The binder covered a patch of β-strands and an adjoining loop rich in proline and leucine on the CUB domain of the Caenorhabditis elegans zinc metalloproteinase nas-39. Much of this surface was hydrophobic, with small polar residues along the strands and a few charged ones around it.

Target sequence: CFFEVNAPAGDINSPNYPNDYPKGQNCSWHFVTTPGHRLMLTFSSFQVEEHAQCKYDAVSVYDGGDGSAQLAGVFCGLAPPPLLLSSSNELYLTFSSDASVSRRGFQAHYTSL

Starting nanobody: QVQLQESGGGLVQAGGSLRLSCAAAGRNFRILSVGWFRQAPGKEREFVGTMIALIDRAYYADSVKGRFIISRDNAKNTVYLQMNSLKPEDTAVYYCAAQVEGSTRPYEYAYWGQGTQVTVSS

Predicted structure:
């Protein structure tokens, strides 16, 4: 489950949203916008299996083009991530789910700035 | 640094309304978003809604959508939470929290208020 996201604005969702996400998912979104612009990512809906260290299900956001970039945060639970603003024209988001509990997942909105 | 102060809490009957305020004070920071959270006794803190200052847009938890409205007054550095059609399950301490550009933790709600009690009686 891999997406390249090149539009200047839009929405992304966890698999099956607004229904519960499948077990054993590994999805990634690579956002690329115009050089010199930044990406803003906001979450309008967020329900991911809670764990203190997000070891079960998690959304990870990287400030750059892949998983070697600066980690902005790892998120799970019922509180959405706050606003995420990239430092460059790229942002990378991953979603993983384990073999057990599933929730509604997330809907996020992105905009090129 | 940024300091946040909630106000406007109190006792209200079910079906009533209440407006909370979150006033921000400080120097040399730009607030990117203000989140509202609540915590009832014996429960974990729950997200209520957020105001994304950069685009003047609010998002809400499902449990309050359609009943609560977040707004802001830039001249007063204040964000409001208008709570309508209140229910006893809305009883909690309400906190505001801010995400600030230029902080050492720019991807978090790094600054929190002390909270204001809201009690909804039946």
């Amino acid at each position: 489950c891999f997406f390249e996201v090149n539009a200047p604005a839009g929405d992304i969702n966890s698999p099956n949203y607004p229904n519960d996400y499948p077990k054993g998912q590994n999805c990634s979104w690579h956002f690329v916008t115009t050089p010199g612009h930044r990406l803003m990512l906001t979450f309008s809906s967020f329900q991911v299996e809670e764990h203190a260290q997000c070891k079960y299900d998690a959304v990870s956001v990287y400030d750059g083009g892949d998983g070697s970039a600066q980690l902005a945060g790892v998120f799970c639970g019922l509180a959405p991530p706050p606003l995420l603003l990239s430092s460059s024209n790229e942002l990378y988001l991953t979603f993983s789910s384990d073999a057990s509990v599933s929730r509604r997942g997330f809907q996020a909105h992105y905009t090129s700035l | 640094q940024v300091q946040l102060q909630e106000s406007g809490g109190g006792l209200v009957q079910a079906g009533g309304s209440l407006r909370l305020s979150c006033a921000a004070a400080g120097r040399n920071f730009r607030i990117l978003s203000v989140g509202w959270f609540r915590q009832a006794p014996g429960k974990e803190r729950e997200f209520v809604g957020t105001m994304i200052a950069l685009i003047d847009r609010a998002y809400y938890a499902d449990s309050v959508k359609g009943r609560f409205i977040i707004s802001r007054d830039n001249a007063k550095n204040t964000v409001y939470l208008q709570m309508n059609s209140l229910k006893p399950e809305d009883t909690a301490v309400y906190y505001c929290a801010a995400q600030v550009e230029g902080s050492t933790r720019p991807y978090e709600y790094a600054y929190w208020g002390q909270g204001t009690q809201v009690t909804v009686s039946s």

Both chains are numbered sequentially, without an antibody numbering scheme. All structures and effects on binding were computed, not measured. Each variant was compared with its parent, the best design up to that point.

## Variant 1: I55->A

I55->A left predicted binding about the same. In CDR2, isoleucine had rested against target M40, which alanine only grazed, so that contact appeared to contribute little in this parent.

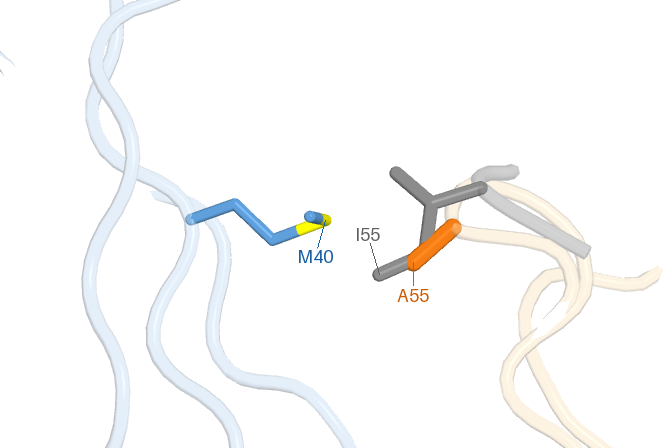
I55->A beside target M40, with the old side chain gray, the new one orange and the target blue. Here and below, any dashes link polar atoms that lie close in one sampled model; the text goes by what most predictions agree on, which may be fewer bonds.

## Variant 2: I52->R

I52->R was predicted to bind more weakly. Arginine kept this CDR2 position's contacts with target T42 and L83 and added a hydrogen bond to the F43 backbone, but binder L32 lost touch with L83. The new bond may not have repaid the cost of placing a charge beside a hydrophobic residue.

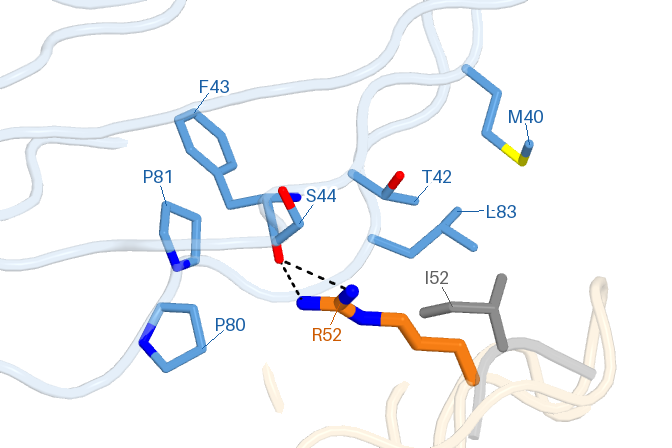
I52->R near target T42, F43 and L83.

## Variant 3: Y107->L

Y107->L brought a large predicted loss. The CDR3 tyrosine had lain against target A72 and L84 and hydrogen-bonded to D63, whereas the variant could not be placed reliably. Leucine offered neither the broad ring nor the hydroxyl, and either could have mattered.

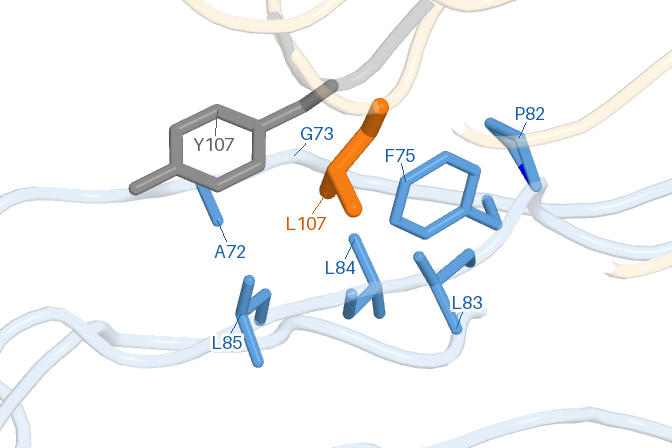
Y107->L laid onto the parent's pose, near target A72, F75 and L84.

## Variant 4: I52->K

With I52->K, the modelled interaction became much weaker. No dependable binding geometry emerged to replace isoleucine's contacts with target T42 and L83. Together with the arginine result, this suggested that the site tolerated positive charge poorly.

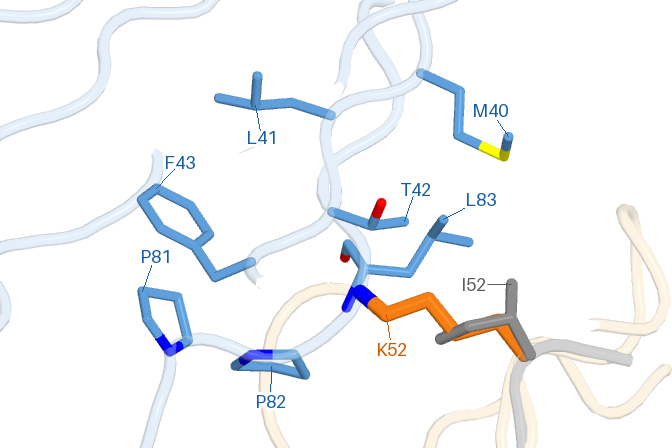
I52->K laid onto the parent's pose, near target T42, F43 and L83.

## Variant 5: Y59->R and Y107->R

Together, Y59->R and Y107->R were predicted to destabilize the complex severely. Y59 in CDR2 had met target S44 and H109, while Y107 had engaged D63, A72 and L84. With both rings replaced by flexible, charged chains, the binder's position became uncertain, and the loss could not be assigned to either substitution.

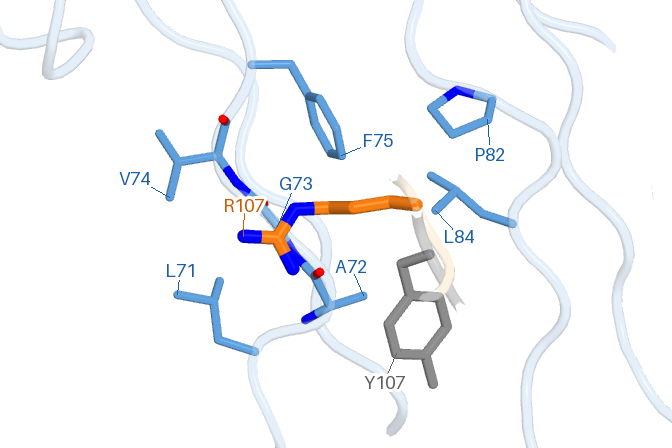
Y107->R, one of the paired substitutions, laid onto the parent's pose near target A72, F75 and L84.

## Variant 6: Y59->K

Y59->K was predicted to bind far more weakly. The tyrosine's contacts with target S44 and H109 gave way to an arrangement too uncertain to interpret. A flat ring probably covered this surface in a way that a slender, charged lysine could not.

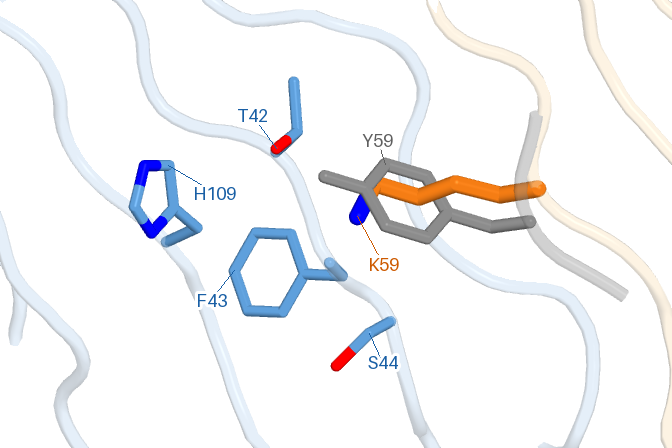
Y59->K near target S44 and H109.

## Variant 7: Y109->F

Y109->F produced a predicted loss. Both rings sat against target P82 from CDR3, a common pairing of aromatic and proline. Removing the hydroxyl broke no identified hydrogen bond to the target, so the contacts did not explain the result.

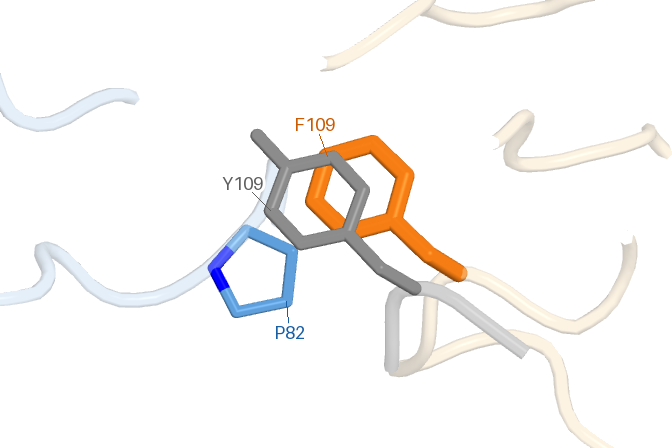
Y109->F beside target P82.

## Variant 8: Y109->N

The modelled interaction also weakened with Y109->N. Asparagine scarcely reached target P82, which tyrosine had covered. Since neither a plain ring nor a small polar group matched the parent, the position seemed to prefer tyrosine's combination of the two.

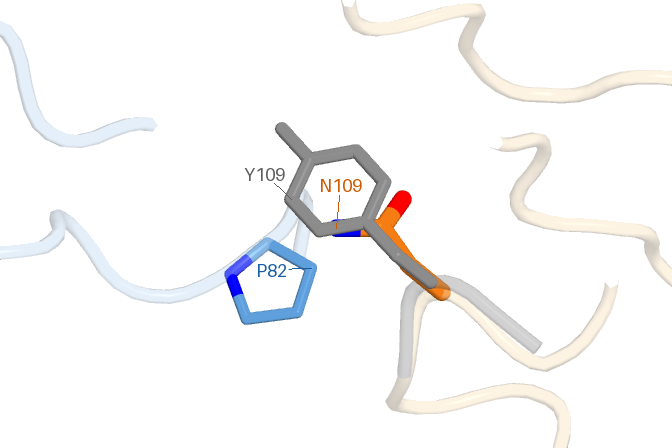
Y109->N beside target P82.

## Variant 9: Y59->W

Y59->W made no appreciable difference to predicted binding. Tryptophan preserved the contacts with target S44 and H109, suggesting that an aromatic face mattered more here than its exact shape. The parent kept its tyrosine.

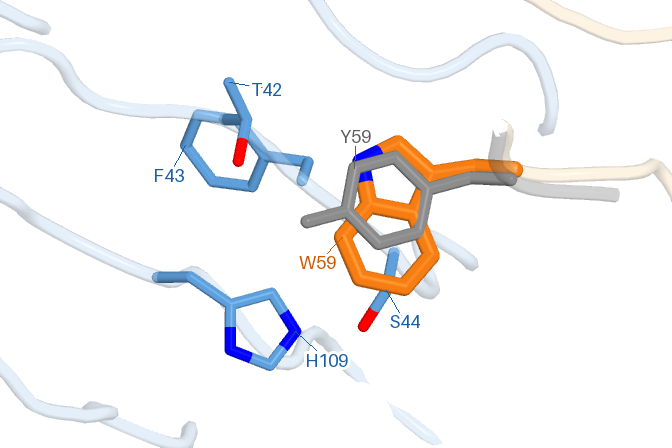
Y59->W near target S44 and H109.

## Variant 10: Q99->W

Q99->W was predicted to destabilize the complex greatly. The CDR3 glutamine had fitted against target P82 and L83 and hydrogen-bonded to the L83 backbone. The variant had no reliable placement, perhaps because the bulky ring could not reproduce that bond's geometry.

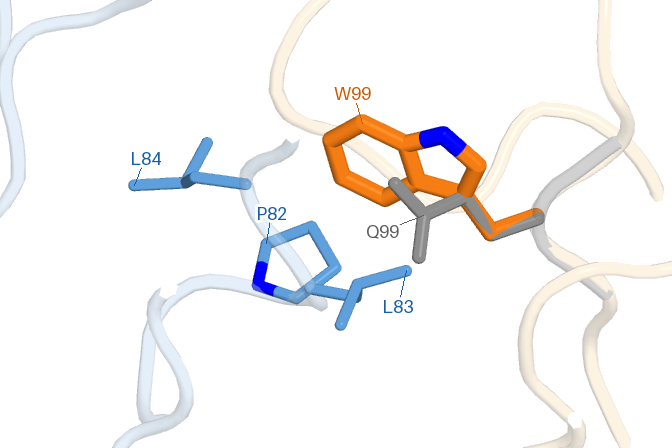
Q99->W laid onto the parent's pose, near target P82, L83 and L84.

## Variant 11: Q99->L

A large predicted loss followed Q99->L as well, and the complex again could not be modelled with confidence. Leucine was close to glutamine in size and chemically suited to target P82 and L83, but its side chain could not hydrogen-bond. That pointed to the missing amide as the likely cause.

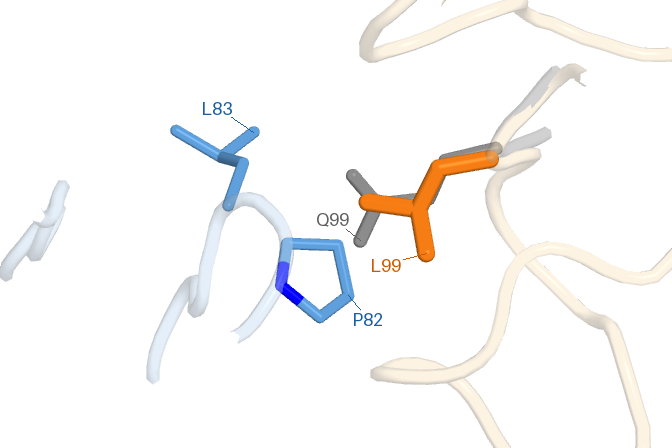
Q99->L laid onto the parent's pose, near target P82 and L83.

## Variant 12: L32->I

Predicted binding was essentially unchanged by L32->I. Either side chain reached from CDR1 to target L83, so this hydrophobic contact seemed indifferent to branching. Leucine was retained.

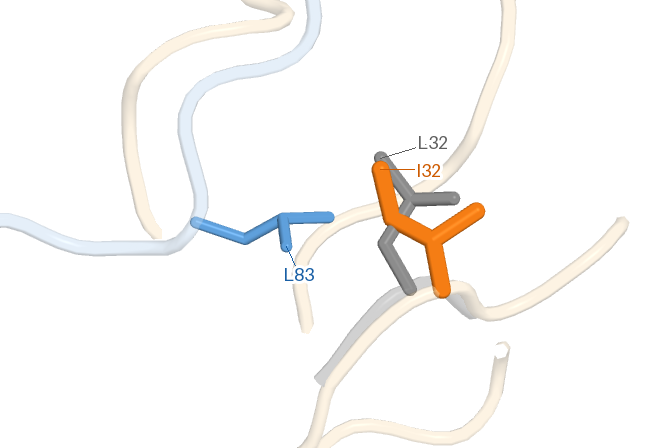
L32->I beside target L83.

## Variant 13: Q99->G

Q99->G made the modelled interaction far weaker. Glycine removed the side chain that had met target P82 and L83, and no trustworthy arrangement was found. Large, medium and minimal replacements had now all fared poorly, consistent with a need for glutamine's bond to the target backbone.

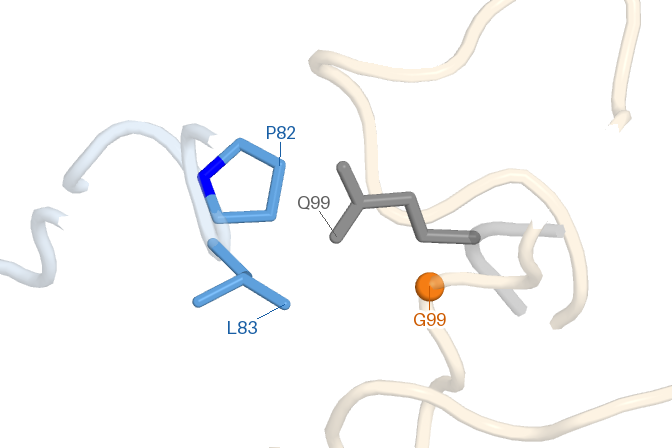
Q99->G near target P82 and L83.

## Variant 14: R57->V

R57->V was predicted to bind more tightly and became the new parent. Neither residue at this CDR2 position made a lasting contact with the target. Elsewhere, binder Y59 gained contact with target F43, while binder L32 and I52 lost target L83, and binder E101 lost its salt bridge to target R38. These shifts did not explain the gain, which may have come indirectly through the shape or charge of CDR2.

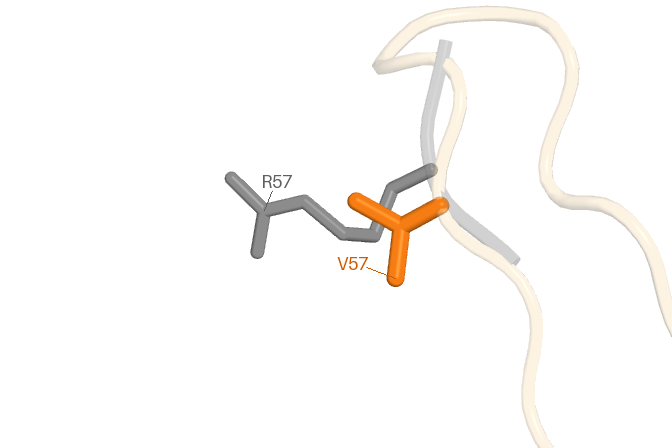
R57->V, with no target residue close enough to be drawn.

## Variant 15: I52->Y and A110->G

I52->Y with A110->G gave a predicted gain, and both were carried forward. Isoleucine in this parent had touched only target T42. Tyrosine spanned T42, F43, P82 and L83 and hydrogen-bonded to the backbones of F43 and P81, linking strand and loop with an uncharged side chain. Position 110 in CDR3 had no persistent target contact before or after.

Nearby, binder S33 gained a hydrogen bond to the target's L83 backbone, and binder I55 reached target T42. Binder Y59 exchanged target F43 for S45, and binder Y107 lost its bond to target D63. The new tyrosine was a plausible source of the gain, but neither substitution was tested alone.

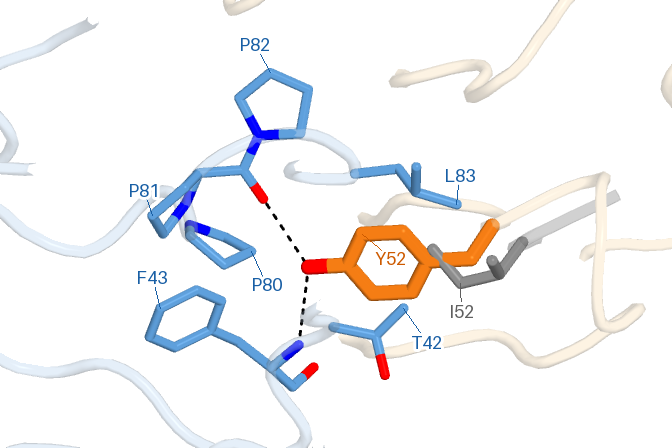
I52->Y, one of the paired substitutions, near target T42, F43, P81, P82 and L83.

## Variant 16: I55->A

In this parent, I55->A was predicted to stabilize the complex and was kept. Isoleucine had touched target M40 and T42, while alanine retained only M40. The same substitution had been neutral in the starting design, so its value depended on the intervening changes. A smaller side chain may have eased crowding now that Y52 also lay against T42, though the contacts alone did not establish this.

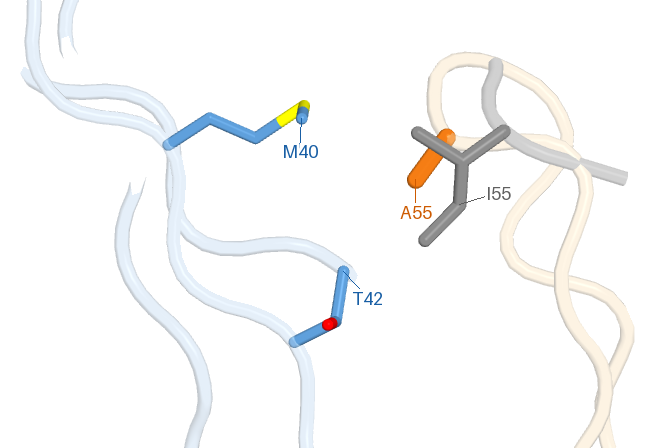
I55->A near target M40 and T42.

## The resulting design

Variant 16 was the best overall, combining I52->Y, I55->A, R57->V and A110->G. It had a confidently modelled interface and was predicted to bind far more tightly than the starting nanobody.

Final sequence: QVQLQESGGGLVQAGGSLRLSCAAAGRNFRILSVGWFRQAPGKEREFVGTMYALADVAYYADSVKGRFIISRDNAKNTVYLQMNSLKPEDTAVYYCAAQVEGSTRPYEYGYWGQGTQVTVSS

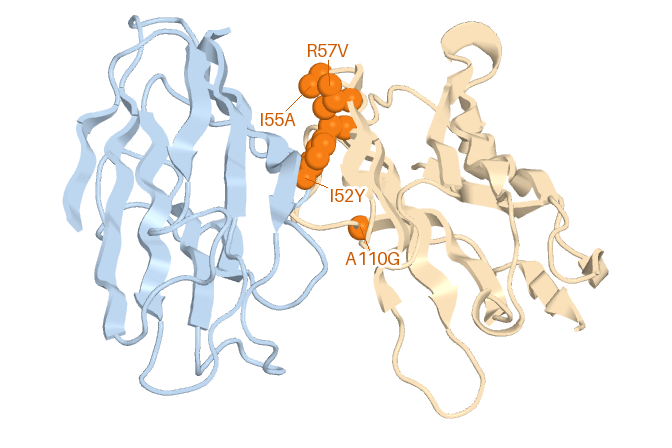
The whole final complex, with the target pale blue, the binder pale orange and side chains that differ from the start shown as orange spheres.

## What the predictions favored

The predictions favored covering the target's P80 to L85 loop with hydrophobic side chains while hydrogen-bonding to its backbone. Binder Q99 did both at L83, and Y109 was preferred against P82. Binder Y107 finished against target V61, A72, L84 and L85, bonded to the L85 backbone. Its earlier bond to D63 appeared dispensable.

Along the target's strands, the best design placed tyrosine at binder position 52, bridging F43 to the loop, and an aromatic at 59, over S44 and S45. Alanine at 55 suited target M40 once the other substitutions were present, and valine was preferred to arginine at 57. Binder F47 against target A79 and P80, and the final salt bridges from binder D62 to target R104 and binder E101 to target R38, were never tested by substitution.

The predictions argued against positive charge at binder positions 52 and 59, against exchanging Q99 for a hydrophobic residue or glycine, and against giving up the tyrosines at 107 and 109.